# Nanobody substitutions against a YkgJ family protein

The target is a YkgJ family cysteine cluster protein from Eubacteriales.

Target sequence: MDAAVSAAREKLKNVTPLKKDCGRVCGARCCRPLEGEETGMLLFPGEAEAYADREGWTVRRASQGDMVVCPGTCDREERPLSCRLFPLLPLIGNDGTIRVVTDLRARAVCPLARQGKSALDPAFIEAVREAGELLAQSEEQAMFLDVLEEEQEELRELRKKFRIQN

Starting nanobody, numbered sequentially rather than by an antibody scheme: QVQLQESGGGLVQPGGSLRLSCAASGFTIRNDFMSWVRQAPGEGREWVSSIRVKRDRTWYADSVKGRFTIARDNVKNTLYLLMDSLKSDDTAVYYCAKTSPTSYGFNYDYWGQGTQVTVSS

Predicted structure:
Amino acid sequence: MDAAVSAAREKLKNVTPLKKDCGRVCGARCCRPLEGEETGMLLFPGEAEAYADREGWTVRRASQGDMVVCPGTCDREERPLSCRLFPLLPLIGNDGTIRVVTDLRARAVCPLARQGKSALDPAFIEAVREAGELLAQSEEQAMFLDVLEEEQEELRELRKKFRIQN
Amino acid sequence: QVQLQESGGGLVQPGGSLRLSCAASGFTIRNDFMSWVRQAPGEGREWVSSIRVKRDRTWYADSVKGRFTIARDNVKNTLYLLMDSLKSDDTAVYYCAKTSPTSYGFNYDYWGQGTQVTVSS
């Protein structure tokens, strides 16, 4: 596993979006596939090898990168980085600092994403920011964060377009 | 309708310099990742450099770091590769590509026709 990813996962080992288990709040919706649908979490560069031969985990290749579908429950030590970050993303700002934003895709499945960062544990927000700093020390991971930022901008523009036309 | 047109290649002596250009049409490079990739005779394609144009962030292969510079002109919708301190090992066809980085490498969505760079004494 990539060293920057391992370090980022470690930063998020003992925090959650709420001081209580947020899976109890929403019924762990981010971990459960919707009816007849396989939803997955995007794997970071160098992360797929940890799940390729792991029972209950399915890795598939998608346009943005490798995706993983979990067995519906997992040990915290097994959680992919994207699951540990959820519903937030650490993005690299114009000045090179890490900005912690709400992932626009998370709003469809997570009630906390709809409420914004102010509803989340500040310790979790800080851990996400620190994980982003560790990732940004790797050129490959920093490039991947830029890909994620570009996707967030695209989603933002689509939402504006539909609101204007509707 | 996406087109990439490379130019500026040629014959140069070791230690020399060249500037490659890639004129893009059918899309705006401002919103994309762009790359230079090269292919020497009988070898596979080798990634050289990439830029995220929107953020002006650049990446280089170790073999060219410090000698090559990727750049762009958003007004002309043109990508550049400034090559200094050229070596015989740099002899290749150089391609410009519209790029999509992923967690497992680069996807190259569109390619130009390439421009030949030959470094020989």

All structures and outcomes here are computed predictions, with no experimental confirmation.

## Arg55→Phe, Arg57→Trp and Pro101→Ser

Do these substitutions reduce the binder's predicted affinity? Yes, it seems to decrease, so the starting design remains the template, the best so far.

The arginines form salt bridges with target Glu149 and Asp146, and Pro101 rests against target Met143 and Val147. The variant cannot be placed reliably. Losing two charge pairs may matter, but no substitution is isolated.

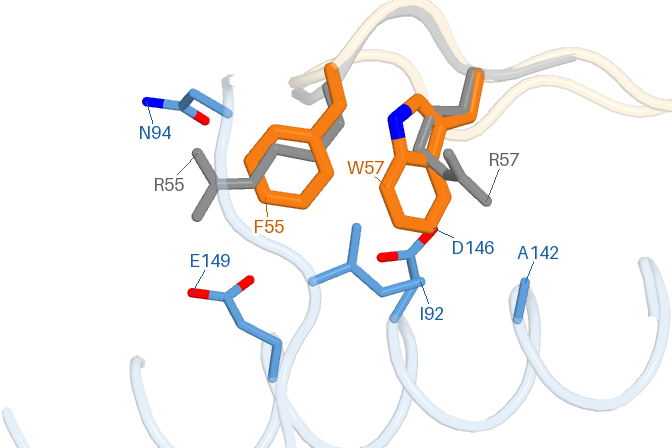
Arg57→Trp and Arg55→Phe overlaid on the template's pose, with old side chains gray, new ones orange and target residues, including Asp146 and Glu149, blue. Only one of the repeated predictions is pictured each time, with dashes for its possible hydrogen bonds; only those that persist from model to model count as bonds in the text.

## Asn107→Asp

Would Asn107→Asp strengthen the modelled grip? No, it is predicted to weaken it, and the template stands.

Asn107, in the CDR3 loop, only grazes target Ser63. That small contact does not explain the loss, and the variant's placement is uncertain.

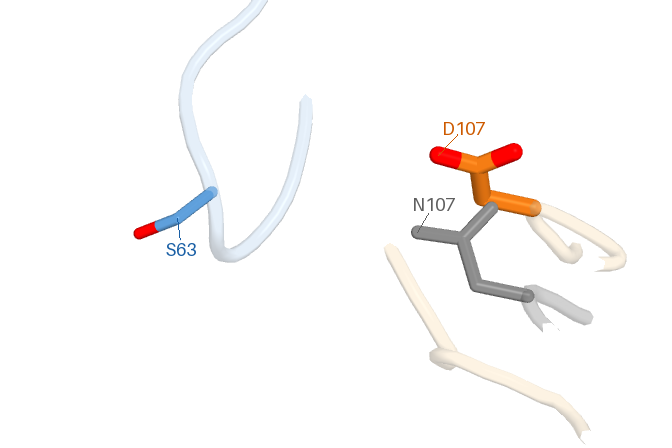
Asn107→Asp beside target Ser63.

## Tyr104→Leu

What happens to predicted affinity with Tyr104→Leu? It rises sharply, and this variant becomes the template.

Both side chains lie against target Arg61, Gly65 and Asp66. Elsewhere, binder Trp47 gains contact with target Met143 and binder Arg55 pairs with target Asp146, while binder Arg52 loses some polar contacts. The smaller leucine may let the whole binder settle differently.

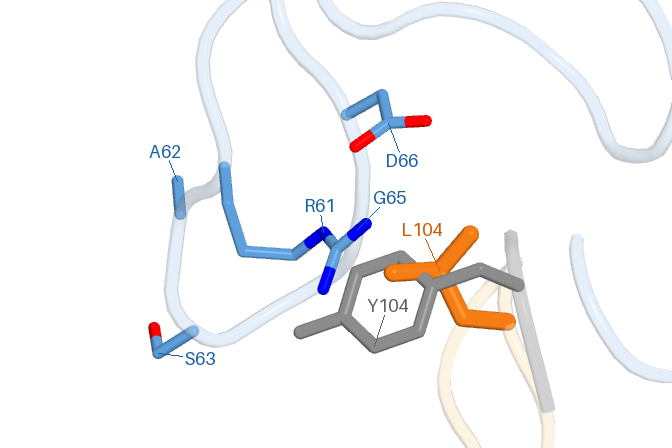
Tyr104→Leu with target Arg61, Gly65 and Asp66.

## Thr58→Val and Trp59→Tyr

Does this pair reduce computed affinity? Yes, it appears to drop, and neither substitution is kept.

Position 58 hardly engages the target either way. Tyr59 retains tryptophan's packing against target Glu139, Ala142 and Met143, but meets Asp146 through a hydrogen bond instead. The smaller ring, or the accompanying loss of salt bridges from binder Arg55, may be responsible.

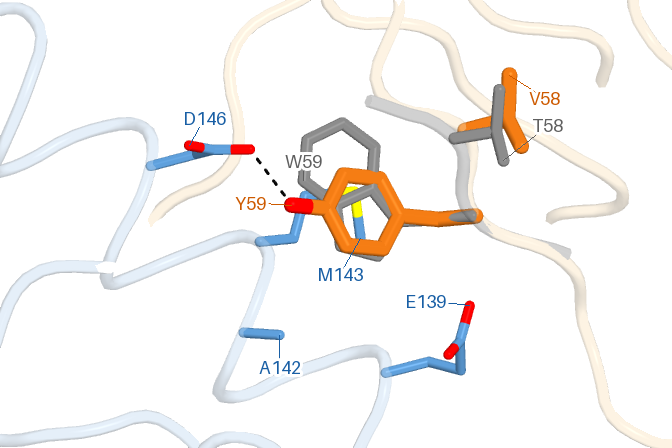
Trp59→Tyr and Thr58→Val with target Glu139, Met143 and Asp146.

## Arg55→Lys, Arg57→Lys and Ser103→Asp

Would these substitutions tighten the predicted hold? No, they loosen it greatly, and the template stays.

The arginines share salt bridges across target Asp146, Glu149, Glu150 and Glu153, while Ser103 sits against target Pro45 and Phe144. No dependable complex emerges for the variant. Lysine keeps the charge but offers fewer hydrogen bonds, and aspartate may fit poorly beside nonpolar residues.

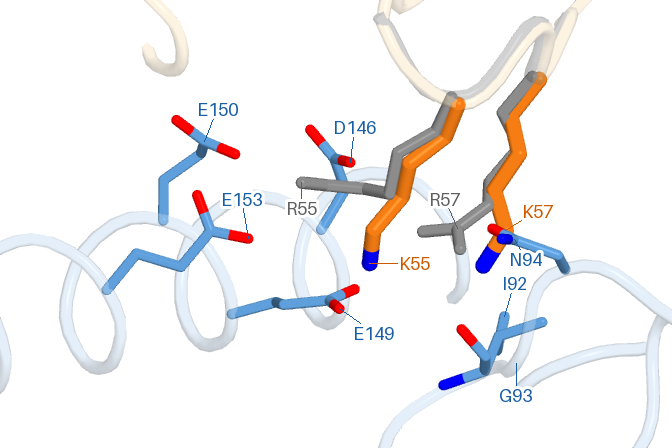
Arg55→Lys and Arg57→Lys overlaid on the template's pose near target Ile92, Asp146 and Glu149.

## Lys54→Ser, Ser103→Arg and Leu104→Tyr

How does modelled affinity respond to this trio? It falls steeply, so all three are dropped.

Serine cannot replace Lys54's salt bridges to target Glu150 and Glu153, arginine may crowd position 103, and tyrosine reverses the earlier favorable substitution. Without a reliable pose, their shares remain unclear.

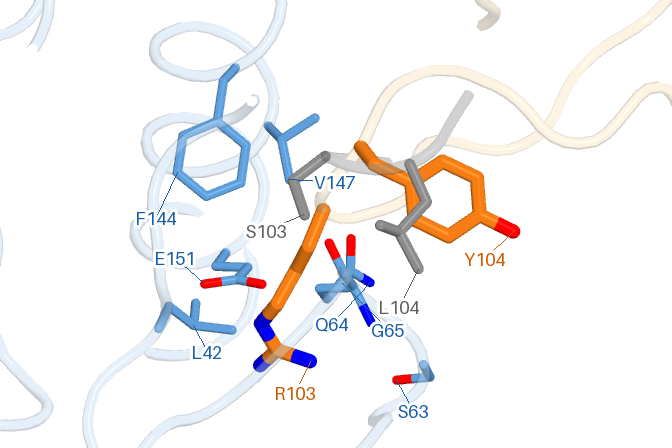
Ser103→Arg and Leu104→Tyr overlaid on the template's pose near target Gln64, Gly65 and Phe144.

## Pro101→Thr

Does Pro101→Thr lower predicted affinity? Yes, by a large margin, so proline stays.

Proline touches target Val147, whereas threonine meets Phe144, and binder Arg52 loses its packing against target Asp146 and Glu150. Proline's constrained backbone may hold CDR3 in a useful shape.

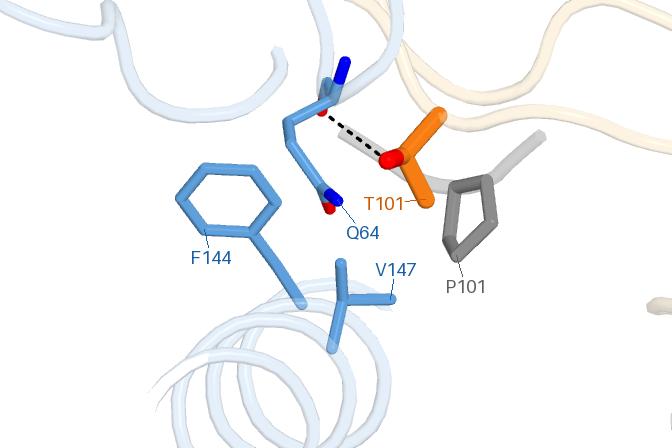
Pro101→Thr near target Phe144 and Val147, with the old binder overlaid on the new pose.

## Thr102→Glu and Gly105→Pro

Would this pair strengthen the computed grip? Yes, predicted binding improves, and both enter the template.

Gly105 has no consistent contact, but proline lies against target Met143 and Val147. Position 102 trades contact with target Gln64 for a like-charge approach to Glu154. Proline's nonpolar packing plausibly outweighs that repulsion, though this round cannot separate them.

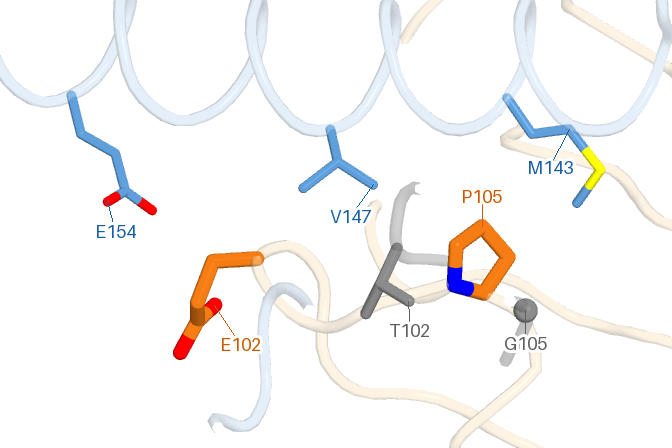
Thr102→Glu and Gly105→Pro near target Met143, Val147 and Glu154, with the old binder overlaid on the new pose.

## Glu102→Thr, Leu104→Tyr and Asn107→Asp

What happens to predicted affinity when these are introduced together? It rises, and all three are carried forward.

Thr102 removes the like-charge pairing and touches target Glu150 and Glu151. Tyr104 keeps leucine's backbone hydrogen bond to target Ser63 and adds a hydrogen bond to Glu140. Asp107 exchanges a hydrogen bond to target Ser63 for a salt bridge with Arg61.

Tyr104 and Asp107 both fare worse in earlier rounds, so context appears to matter. Only Pro105 distinguishes this design from the lone Asn107→Asp variant, which supports proline's value here.

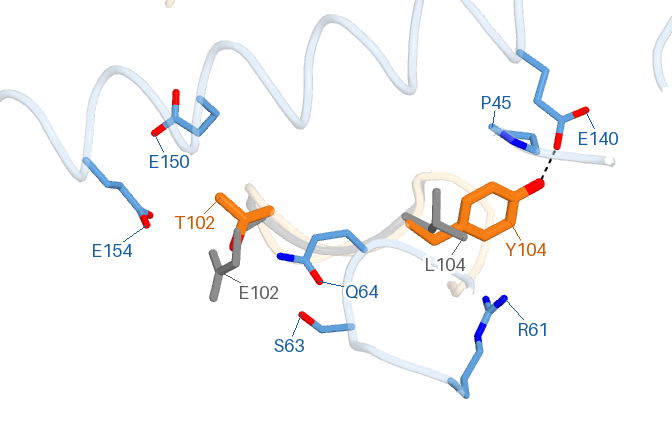
Leu104→Tyr and Glu102→Thr with target Ser63, Glu140, Glu150 and Glu154.

## Arg57→Lys

Does Arg57→Lys reduce modelled affinity? No, it seems steady, and the template keeps arginine.

Lysine preserves the salt bridges to target Asp146 and Glu149 and the hydrogen bond to Ile92's backbone. The lost bond to target Asn94 appears dispensable.

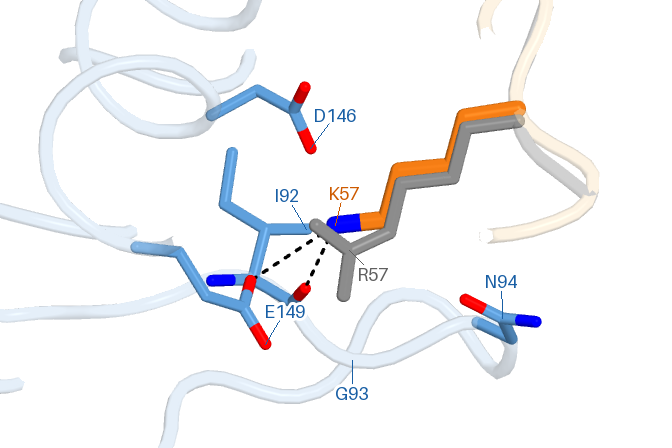
Arg57→Lys with target Ile92, Asn94, Asp146 and Glu149.

## Ser50→Arg, Arg57→Gly and Tyr104→Phe

Would these substitutions firm up predicted binding? No, they weaken it severely, and none is retained.

Arginine adds bulk where Ser50 meets target Met143, glycine removes Arg57's charge, and phenylalanine lacks the hydroxyl to bond with target Glu140. Any could contribute, and the variant has no trustworthy pose.

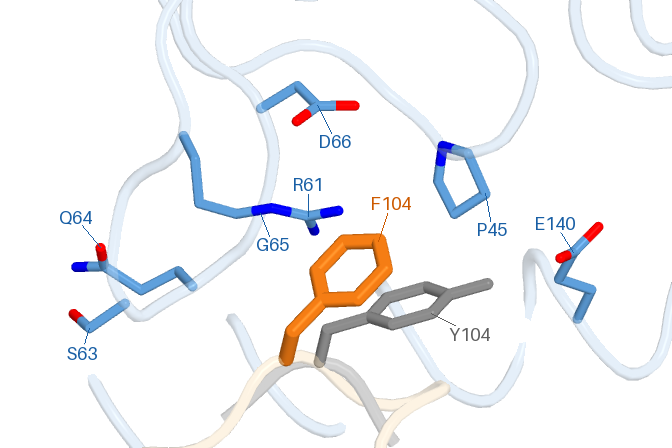
Tyr104→Phe with target Pro45, Gln64 and Glu140.

## Arg57→Asn

What does Arg57→Asn do to computed affinity? It falls, leaving the template unchanged.

Asparagine hydrogen-bonds to target Asp146 but forfeits the salt bridges there and at Glu149. Since lysine is tolerated, this position probably needs a long, positive side chain.

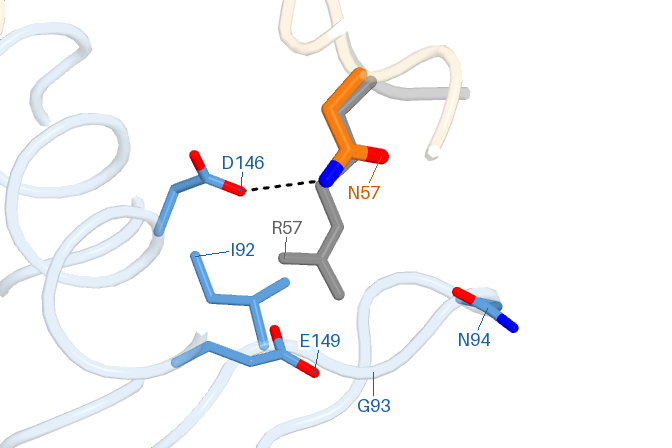
Arg57→Asn with target Ile92, Asp146 and Glu149.

## Arg52→Thr

Does Arg52→Thr cost predicted affinity? Yes, a great deal, so arginine remains.

Arg52 lies along target Asp146 and Glu150 and forms a salt bridge with the former. Short, neutral threonine scarcely reaches Asp146, and binder Phe33 and Ser50 lose contact with target Met143. Both reach and charge may count.

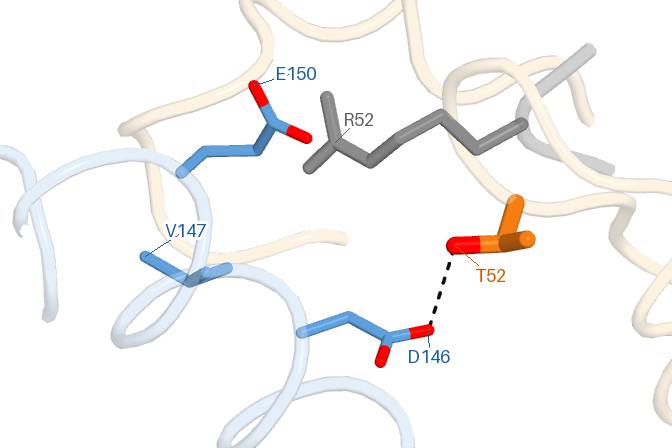
Arg52→Thr with target Asp146, Val147 and Glu150.

## Asn31→His

Would Asn31→His strengthen the modelled grip? No, it stays roughly where it was, and the template is kept.

Asn31, in CDR1, hydrogen-bonds to target Glu150, which histidine only brushes. That bond apparently contributes little.

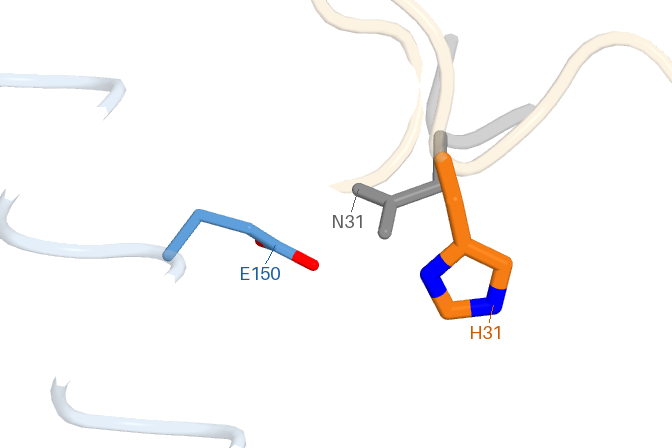
Asn31→His beside target Glu150.

## Asn31→Arg, Pro105→Tyr and Asp107→Leu

Where does predicted affinity go with these substitutions? It falls sharply, and they are set aside.

Tyrosine replaces the compact proline against target Met143 and Val147, leucine cannot pair with target Arg61, and arginine replaces a partner of target Glu150. The variant's placement is unresolved, so blaming CDR3 is plausible but unproven.

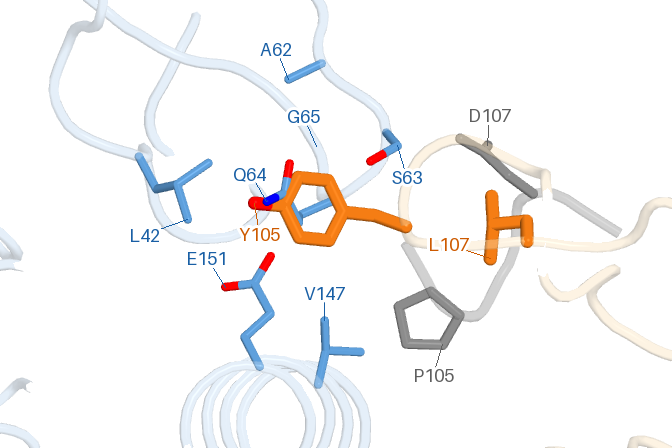
Pro105→Tyr and Asp107→Leu overlaid on the template's pose near target Ser63, Gln64 and Val147.

## Thr102→Arg

Does Thr102→Arg reduce computed affinity? No, it appears level, and threonine stays.

Arginine keeps the contacts with target Glu150 and Glu151 and adds a salt bridge to Glu154. The cost of ordering and desolvating a long side chain may cancel that gain.

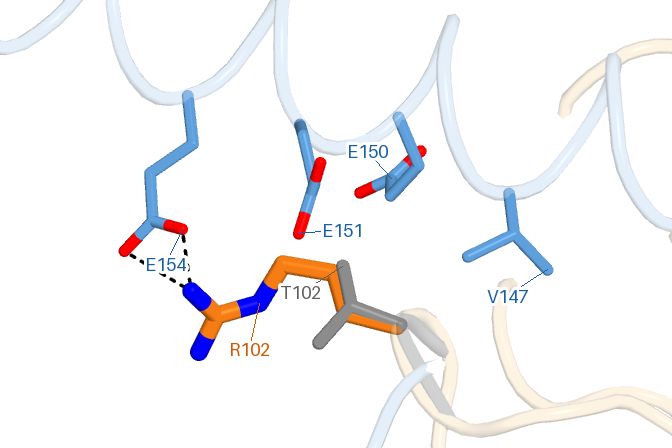
Thr102→Arg with target Glu150, Glu151 and Glu154.

## Arg52→Tyr and Arg55→Lys

Would this pair improve the predicted hold? No, it stays about the same, so the template stands.

Tyr52 still lies against target Asp146, with a hydrogen bond replacing the salt bridge. Lys55 leaves target Asp146 and Glu150, pairing with Glu149 and hydrogen-bonding to the loop at Ile92, Asn94 and Gly96. The binder shifts, so new contacts may compensate for lost ones.

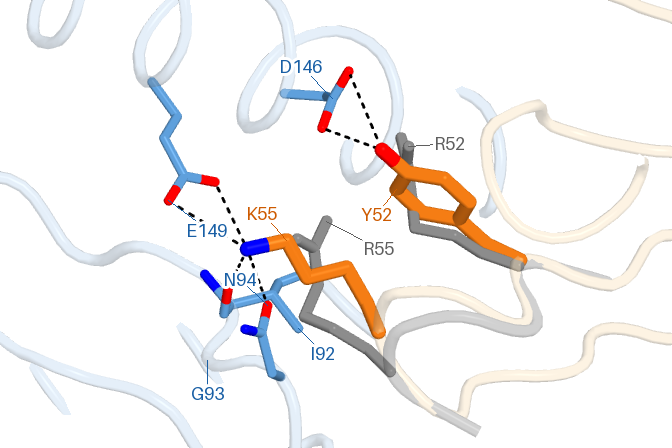
Arg55→Lys and Arg52→Tyr near target Ile92, Asp146 and Glu149, with the old binder overlaid on the new pose.

## The overall best design

The template produced by Glu102→Thr, Leu104→Tyr and Asn107→Asp ranks best, with predicted binding far above the start. Its only net substitutions are Gly105→Pro and Asn107→Asp.

Final sequence: QVQLQESGGGLVQPGGSLRLSCAASGFTIRNDFMSWVRQAPGEGREWVSSIRVKRDRTWYADSVKGRFTIARDNVKNTLYLLMDSLKSDDTAVYYCAKTSPTSYPFDYDYWGQGTQVTVSS

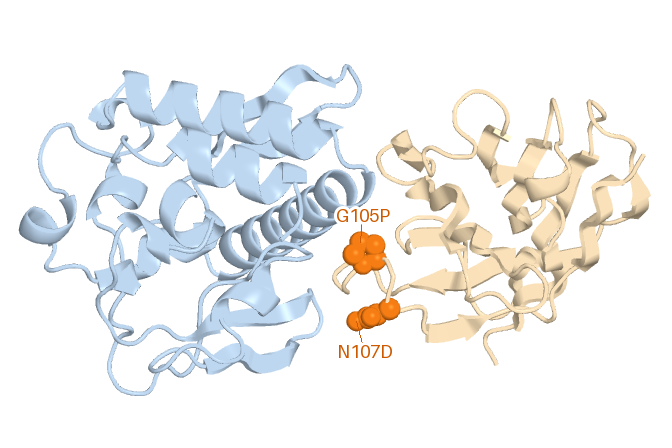
The final complex, with the target pale blue, the binder pale orange and the changed side chains, Pro105 and Asp107, as orange spheres.

## What this target wants

The predictions favor long, positive CDR2 side chains facing the target's acidic helix. Binder Arg52, Lys54, Arg55 and Arg57 together cover target Asp146, Glu149 and Glu150. Lysine serves at 57, and Tyr52 is tolerated alongside Lys55.

They also favor nonpolar cover around target Met143 and Val147, supplied by binder Phe33, Trp47, Trp59, Pro105 and Phe106. In CDR3, proline is preferred at 101 and 105. With Pro105 present, Tyr104 can hydrogen-bond to target Glu140 and Asp107 can pair with target Arg61. Binder positions 31 and 102 accept histidine and arginine, respectively, without gain.

The predictions argue against short, neutral residues at binder positions 52 and 57, threonine at 101, and Asp107 alone in the starting loop. Charge at 103, bulk at 50 or 105 and tyrosine at 59 are also suspect, although each appears only alongside other substitutions.